# Shaping a nanobody against a glutaredoxin

A glutamate on one of the target's helices is the landmark of this site, lying beside a hydrophobic patch and the exposed edge of a β-strand. The target is a glutaredoxin from the TACK group of archaea, and the binder is a nanobody. All structures and outcomes here come from computational prediction, and none from experiment.

Target sequence: MTEEEEKPEKFILFTTPGCPHCATMKEIFKEEIEQGIIEVVDASEGKGAELADKLGIKAVPELFAVIKGELRKCEVKQEGDNIAVYCDLKKDRKEG

Starting nanobody: EVQLVESGGGLVQAGGSLRLSCVASGIIVSKYTLAWYRQPPGNERDWVATIAAKMVTYADSVKGRFTVSRDNAKNTLYLQMNSLEPEDTATYYCWDENNLIWGQGTLVTVSS

In silico complex, binder last:
Amino acid sequence: MTEEEEKPEKFILFTTPGCPHCATMKEIFKEEIEQGIIEVVDASEGKGAELADKLGIKAVPELFAVIKGELRKCEVKQEGDNIAVYCDLKKDRKEG
Amino acid sequence: EVQLVESGGGLVQAGGSLRLSCVASGIIVSKYTLAWYRQPPGNERDWVATIAAKMVTYADSVKGRFTVSRDNAKNTLYLQMNSLEPEDTATYYCWDENNLIWGQGTLVTVSS
Repeated sequence: MTEEEEKPEKFILFTTPGCPHCATMKEIFKEEIEQGIIEVVDASEGKGAELADKLGIKAVPELFAVIKGELRKCEVKQEGDNIAVYCDLKKDRKEG
Repeated sequence: EVQLVESGGGLVQAGGSLRLSCVASGIIVSKYTLAWYRQPPGNERDWVATIAAKMVTYADSVKGRFTVSRDNAKNTLYLQMNSLEPEDTATYYCWDENNLIWGQGTLVTVSS
């Protein structure tokens, strides 16, 4: 693997129905969801639940970056009028 | 016609700070996905940060030291660079991801 740090291609926000913190997060990221920058995935059923289990997601909401088909967990922090997103973008030295 | 003009680069000692500006014309800064990239001498252009709507994503190498903001009244994107290291030496570019347009770049040199 030759790339060290790569720009995320898009993001996935894992949510469940009736989750108050998820509703808050969706409102914070309303424009990003509308523009397709963030894709919302229901972690409680179907393929969303299977993916959440594979990633070890225990609580929602959680935000992941998509980089070359891989998912990397992100943290968010308020930064003035913006929301800073910090993801684990380091090269995978452990082969996966 | 879309144009991006960077400014604010210069020589600064390690540990210092600089603020870069990217003045845009032909687009509305708040409506577009914009990014900062940098090209160290003799190397390829590396991604630094992207702002889309309110969301700013940072490369790990600048986490906690660099901050992106914008001034909609001046149609300007900023990069505040703190705790600069010699490894931050590069030409910094503003990038419009929607129109695939680069600015001309502004040189930052961090001396030890």

Numbering runs sequentially along each chain, without an antibody scheme. That glutamate is the target's Glu32, and the binder's CDR2 loop rests against it before pairing, backbone to backbone, with target Ile83 and Val85. Each step makes substitutions in the binder and is compared with the reference, the best design so far.

## CDR2 between helix and strand

Step 1 makes A52K, where alanine only grazes the target's Glu32 and Ile37. The substitution is predicted to be damaging. Lysine settles against Ile37, but binder residues 53 and 54 lose contacts with Glu32, and binder Met55 leaves target Ile38. The longer side chain probably crowds the loop out of position.

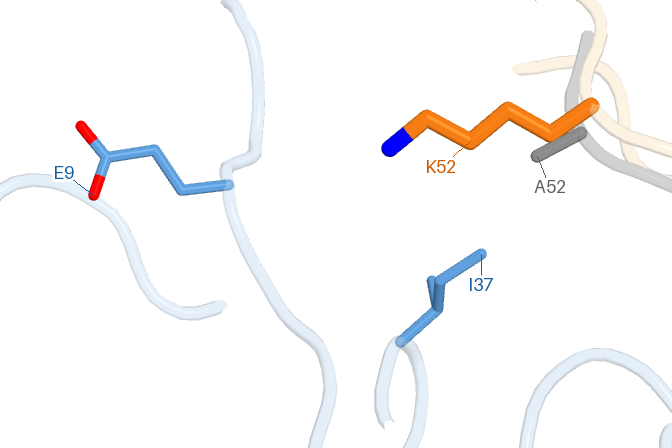
A52K near target Glu9 and Ile37, with the old side chain gray, the new one orange and target residues blue. Here and below, any dashes link polar atoms that lie close in one sampled model; a bond that most other predictions lack is treated as absent in the text.

Step 2 combines K54N, M55V and Y58G. The backbone of Lys54 bonds to target Glu32 and Ile83, Met55 fills the patch formed by Phe11, Phe29, Ile38 and Val85, and Tyr58 meets Glu79 and Tyr86. Affinity is expected to fall sharply. No reliable binding pose emerges, plausibly because so much interface side chain disappears at once.

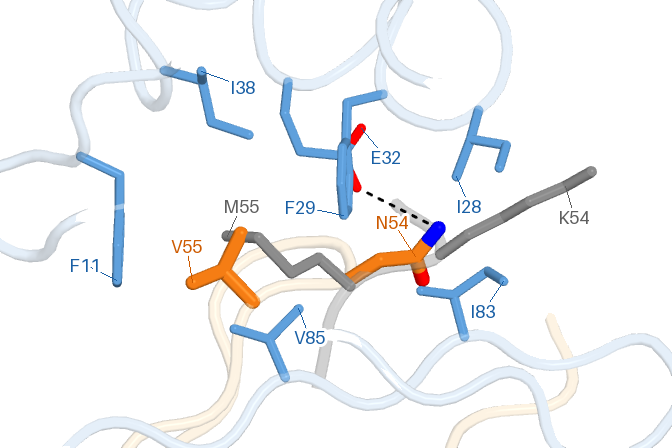
M55V and K54N with target Phe11, Phe29, Glu32 and Ile83.

Step 3 tries K54R, V56L and T57I. Lys54 and Val56 supply the strand pairing, with Val56 also against target Asn82, while Thr57 rests on Pro8 and Phe11. The prediction is for reduced affinity. Those contacts survive and Leu56 adds target Ala84, yet binder Tyr58 and Thr67 stop packing against Glu79. New contacts with target Glu5 suggest that the nanobody shifts, though no single substitution can be blamed.

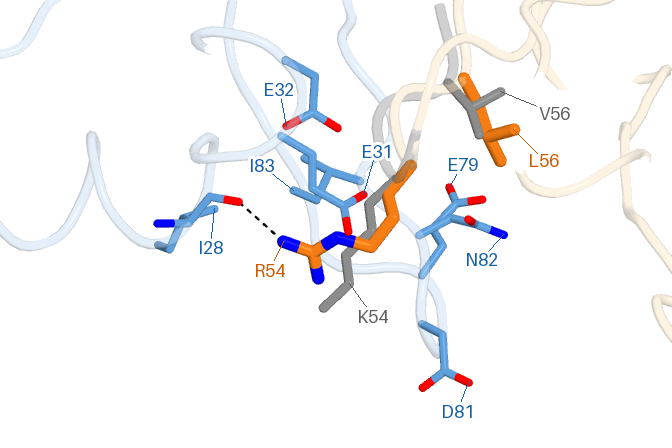
V56L and K54R beside target Glu32, Glu79, Asn82 and Ile83.

Step 4 pairs Y58V with A59K. Tyr58 hydrogen-bonds to target Glu79 and lies against Tyr86, whereas Ala59 just brushes Leu89. Together they are predicted to be damaging. Lys59 gains a salt bridge to target Glu6, but Val58 holds no lasting contact. The new charge pair apparently cannot repay the loss of the tyrosine.

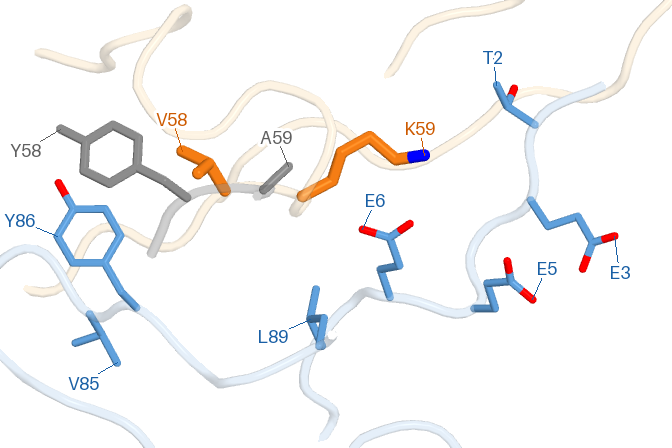
Y58V and A59K among target Glu6, Val85, Tyr86 and Leu89.

## CDR1, away from the contact surface

Step 5 introduces S30E at a serine with no persistent contact to the target. This is predicted to be advantageous, and the variant becomes the reference. Glu30 makes no persistent contact either, so the interface does not explain the gain.

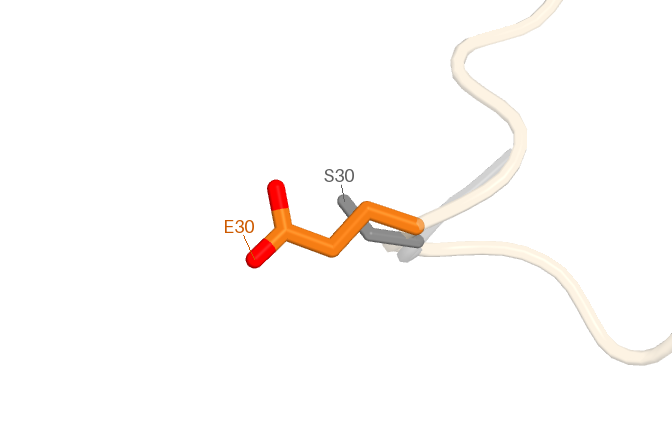
S30E, with no target residue close enough to be drawn.

## The hydrophobic patch and its borders

Step 6 brings together T50I, M55L and Y58N. Thr50 skims target Lys7, Met55 occupies the hydrophobic patch, and Tyr58 engages Glu79 and Tyr86. The set is expected to reduce affinity. Ile50 now leans on Lys7, and Leu55 keeps the patch but no longer packs against Glu32. Asn58 gives up Glu79 and scarcely reaches Tyr86, a likely part of the cost.

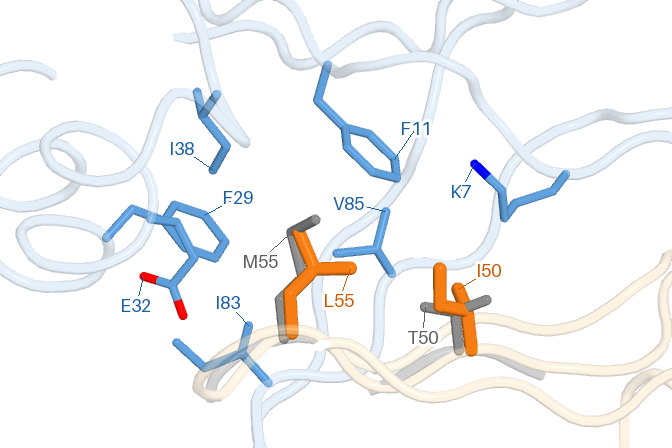
M55L and T50I with target Lys7, Phe11, Phe29 and Ile38.

Step 7 applies A52R, T57S and Y58F. In the reference, Ala52 sits against target Ile37, Thr57 against Pro8 and Phe11, and Tyr58 against Glu79 and Tyr86. The predicted effect is damaging. Arg52 keeps Ile37 but brings positive charge near target Lys7, and Ser57 loosens its hold. Phe58 retains Tyr86 while lacking the hydroxyl that bonds to Glu79. Any of these could contribute.

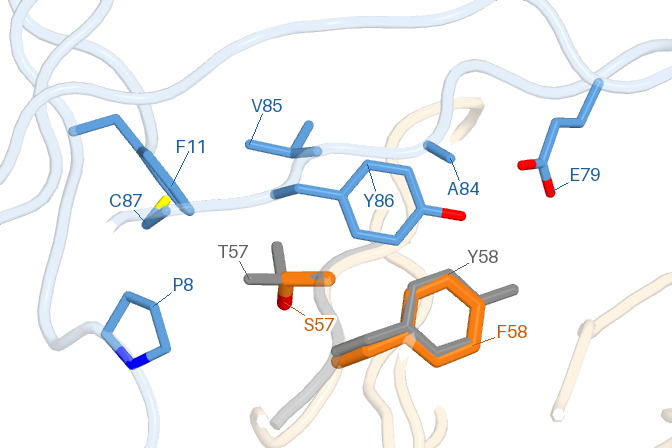
Y58F and T57S near target Pro8, Phe11, Glu79 and Tyr86.

Step 8 tests A59T, replacing an alanine in faint contact with target Leu89. It is predicted to be tolerated, with no clear change, so the reference stands. Thr59 hydrogen-bonds to target Glu6, but an exposed bond may offer little over bonding to water.

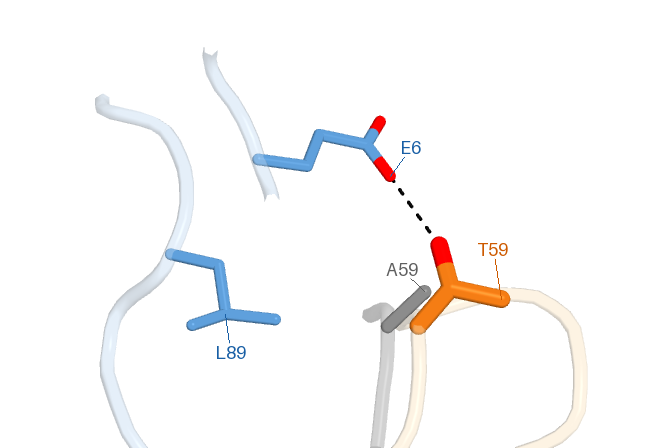
A59T with target Glu6 and Leu89.

## The helix face and the strand edge

Step 9 is K54E. Here lysine hydrogen-bonds to the backbone of target Ile28, while its own backbone bonds to Glu32 and Ile83. Reversing the charge is expected to reduce affinity. Glu54 keeps the main-chain bonds but loses Ile28, and it is probably repelled by the target's nearby Glu31, Glu32 and Asp81.

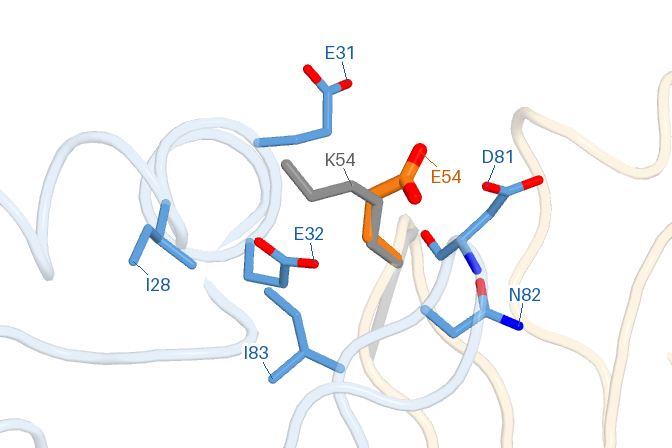
K54E amid target Ile28, Glu31, Glu32 and Asp81.

Step 10 joins A53V and V56E. Ala53 contacts target Glu32, and Val56 lies against Asn82 within the strand pairing. The pair is predicted to be severely damaging. Val53 extends to target Glu31 and Glu56 bonds to Asn82, but the new carboxylate sits close to Glu79, which parts from binder Tyr58. Repulsion between the acids is the likeliest explanation.

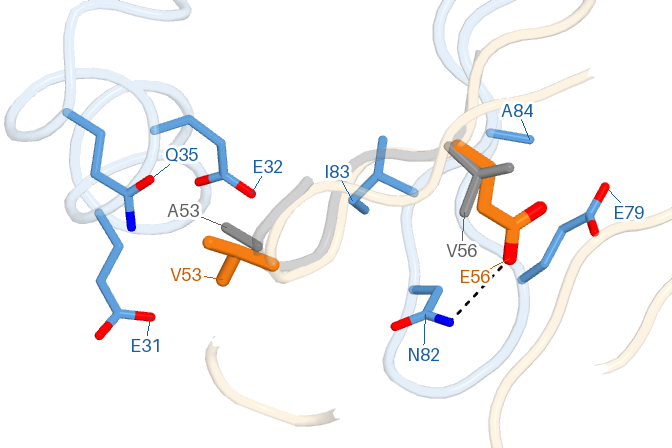
V56E and A53V with target Glu31, Glu32, Glu79 and Asn82.

Step 11 makes A53F and T57Y, where alanine touches target Glu32 and threonine touches Pro8 and Phe11. These are expected to enhance affinity, and both pass into the new reference. Phe53 spreads over target Glu31, Glu32, Gln35 and Ile37, while Tyr57 keeps the threonine's partners. The rings probably bury more surface, including the nonpolar stems of polar side chains, though their separate shares are unknown.

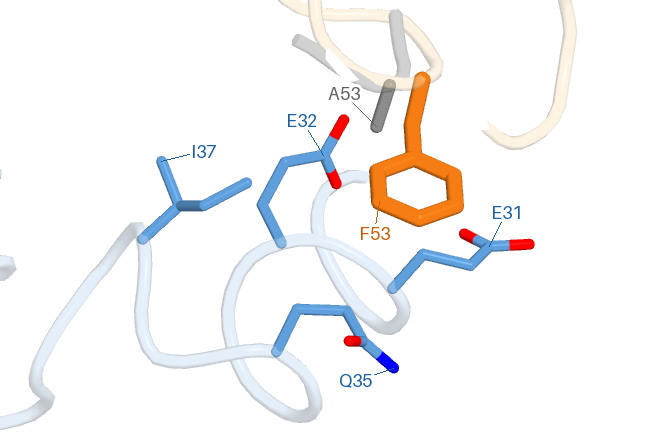
A53F against target Glu31, Glu32, Gln35 and Ile37.

## Around the target's Glu79 and Tyr86

Step 12 couples T50P with Y58K. Thr50 lightly touches target Lys7, and Tyr58 still spans Glu79 and Tyr86. A large loss of affinity is predicted. The contacts do not account for it: Lys58 forms a salt bridge with Glu79 and bonds to Tyr86, and Pro50 meets Lys7. Proline, which has no backbone NH, may disturb the nanobody's own strand.

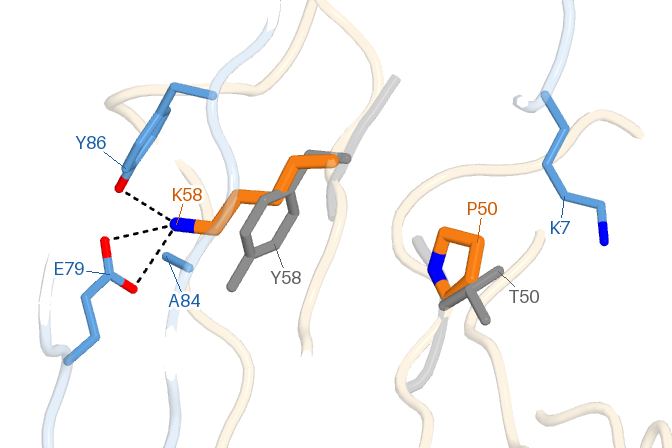
Y58K and T50P with target Lys7, Glu79 and Tyr86.

Step 13 tries V56N, Y57H and Y58L. Val56 pairs with target Ile83 and Val85 and touches Ala84, Tyr57 covers Pro8 and Phe11, and Tyr58 holds Glu79 and Tyr86. The combination is predicted to be strongly damaging. His57 keeps its partners, but Asn56 loses the Ile83 bond and Leu58 retains only Tyr86. Asparagine favors strands less than valine does, which may fray the pairing.

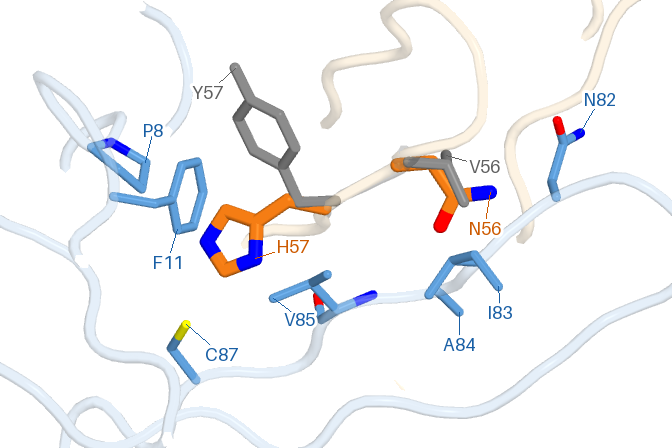
Y57H and V56N with target Pro8, Phe11, Ile83 and Val85.

Step 14 combines A52N and Y58I, replacing the alanine that grazes target Glu32 and Ile37 and the tyrosine bonded to Glu79. Expected affinity drops steeply. Asn52 rests on Ile37, while Ile58 hardly reaches the target, and binder Lys63 and Thr67 lose contacts with Cys87 and Glu79, respectively. A short, branched, nonpolar residue seems ill suited to position 58, and crowding at 52 may add to the loss.

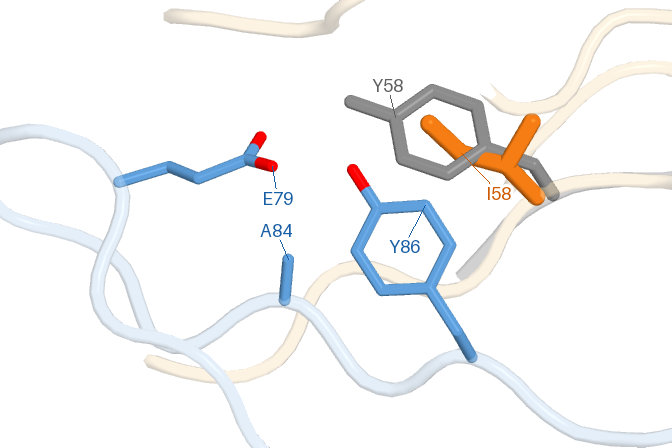
Y58I near target Glu79, Ala84 and Tyr86.

Step 15 introduces I28T, V56T and Y58R. Binder Ile28 has no stable target contact, Val56 pairs with the strand and touches Ala84, and Tyr58 meets Glu79 and Tyr86. The set is predicted to be advantageous and becomes the reference. Thr28 stays clear of the target. Thr56 preserves the pairing, contacts Asn82 and takes over the hydrogen bond to Glu79, while Arg58 lies along Tyr86 and bonds to the backbone of Val85. The two appear to share the tyrosine's former work, although neither is tested alone.

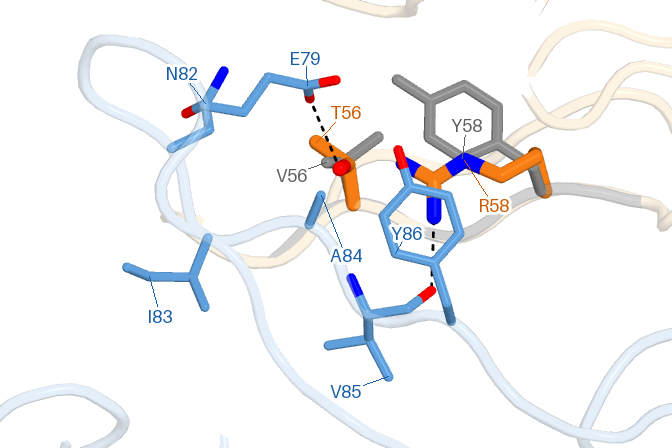
V56T and Y58R with target Glu79, Asn82, Val85 and Tyr86.

Step 16 makes K54E, R58V and E97Y. Lys54 bonds through its backbone to target Glu32 and Ile83, Arg58 engages Val85 and Tyr86, and Glu97 in CDR3 forms a salt bridge with Lys7. The substitutions are expected to reduce affinity greatly. No dependable pose is found. Adding an acid beside acids, shortening residue 58 and removing the salt bridge could all contribute.

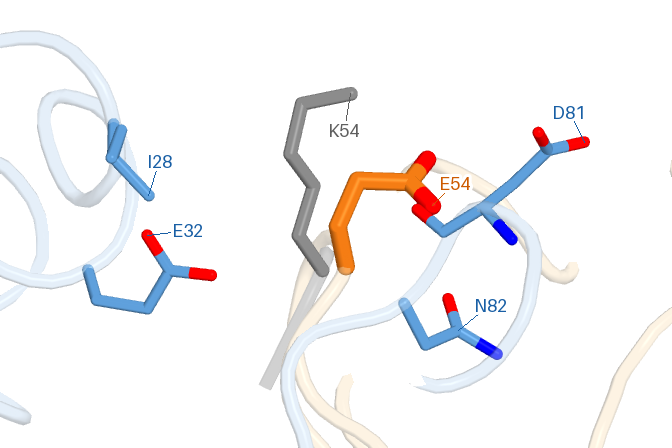
K54E laid onto the earlier design's pose, near target Ile28, Glu32, Asp81 and Asn82.

## The assembled interface

The best design overall comes from step 15 and carries I28T, S30E, A53F, V56T, T57Y and Y58R. Its modelled interface is confident, and it is predicted to be far better than the start.

Final nanobody: EVQLVESGGGLVQAGGSLRLSCVASGITVEKYTLAWYRQPPGNERDWVATIAFKMTYRADSVKGRFTVSRDNAKNTLYLQMNSLEPEDTATYYCWDENNLIWGQGTLVTVSS

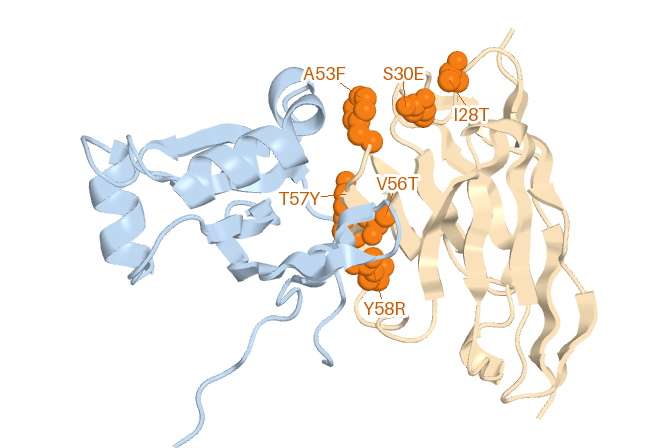
The whole final complex, with the target pale blue, the binder pale orange and side chains that differ from the start as orange spheres.

The predictions favor a binder whose residues 53 to 58 carry the interface, with the backbones of 54 and 56 paired to the target's strand. They favor aromatic rings at 53 and 57, lysine at 54 beside the acidic helix, and methionine at 55 in the hydrophobic patch. Position 56 suits the small, β-branched valine or threonine. Position 58 suits tyrosine or, alongside Thr56, arginine, both able to lie against target Tyr86 and donate a hydrogen bond. Outside CDR2, the best design retains Trp47 against the target's N-terminal loop and Glu97 opposite Lys7.

The predictions disfavor enlarging Ala52, acids at 54 or 56, proline at 50, and short or purely nonpolar residues at 58. Much of this evidence comes from combined substitutions, so the firmest cautions are against lysine at 52 and glutamate at 54, each predicted to be damaging on its own.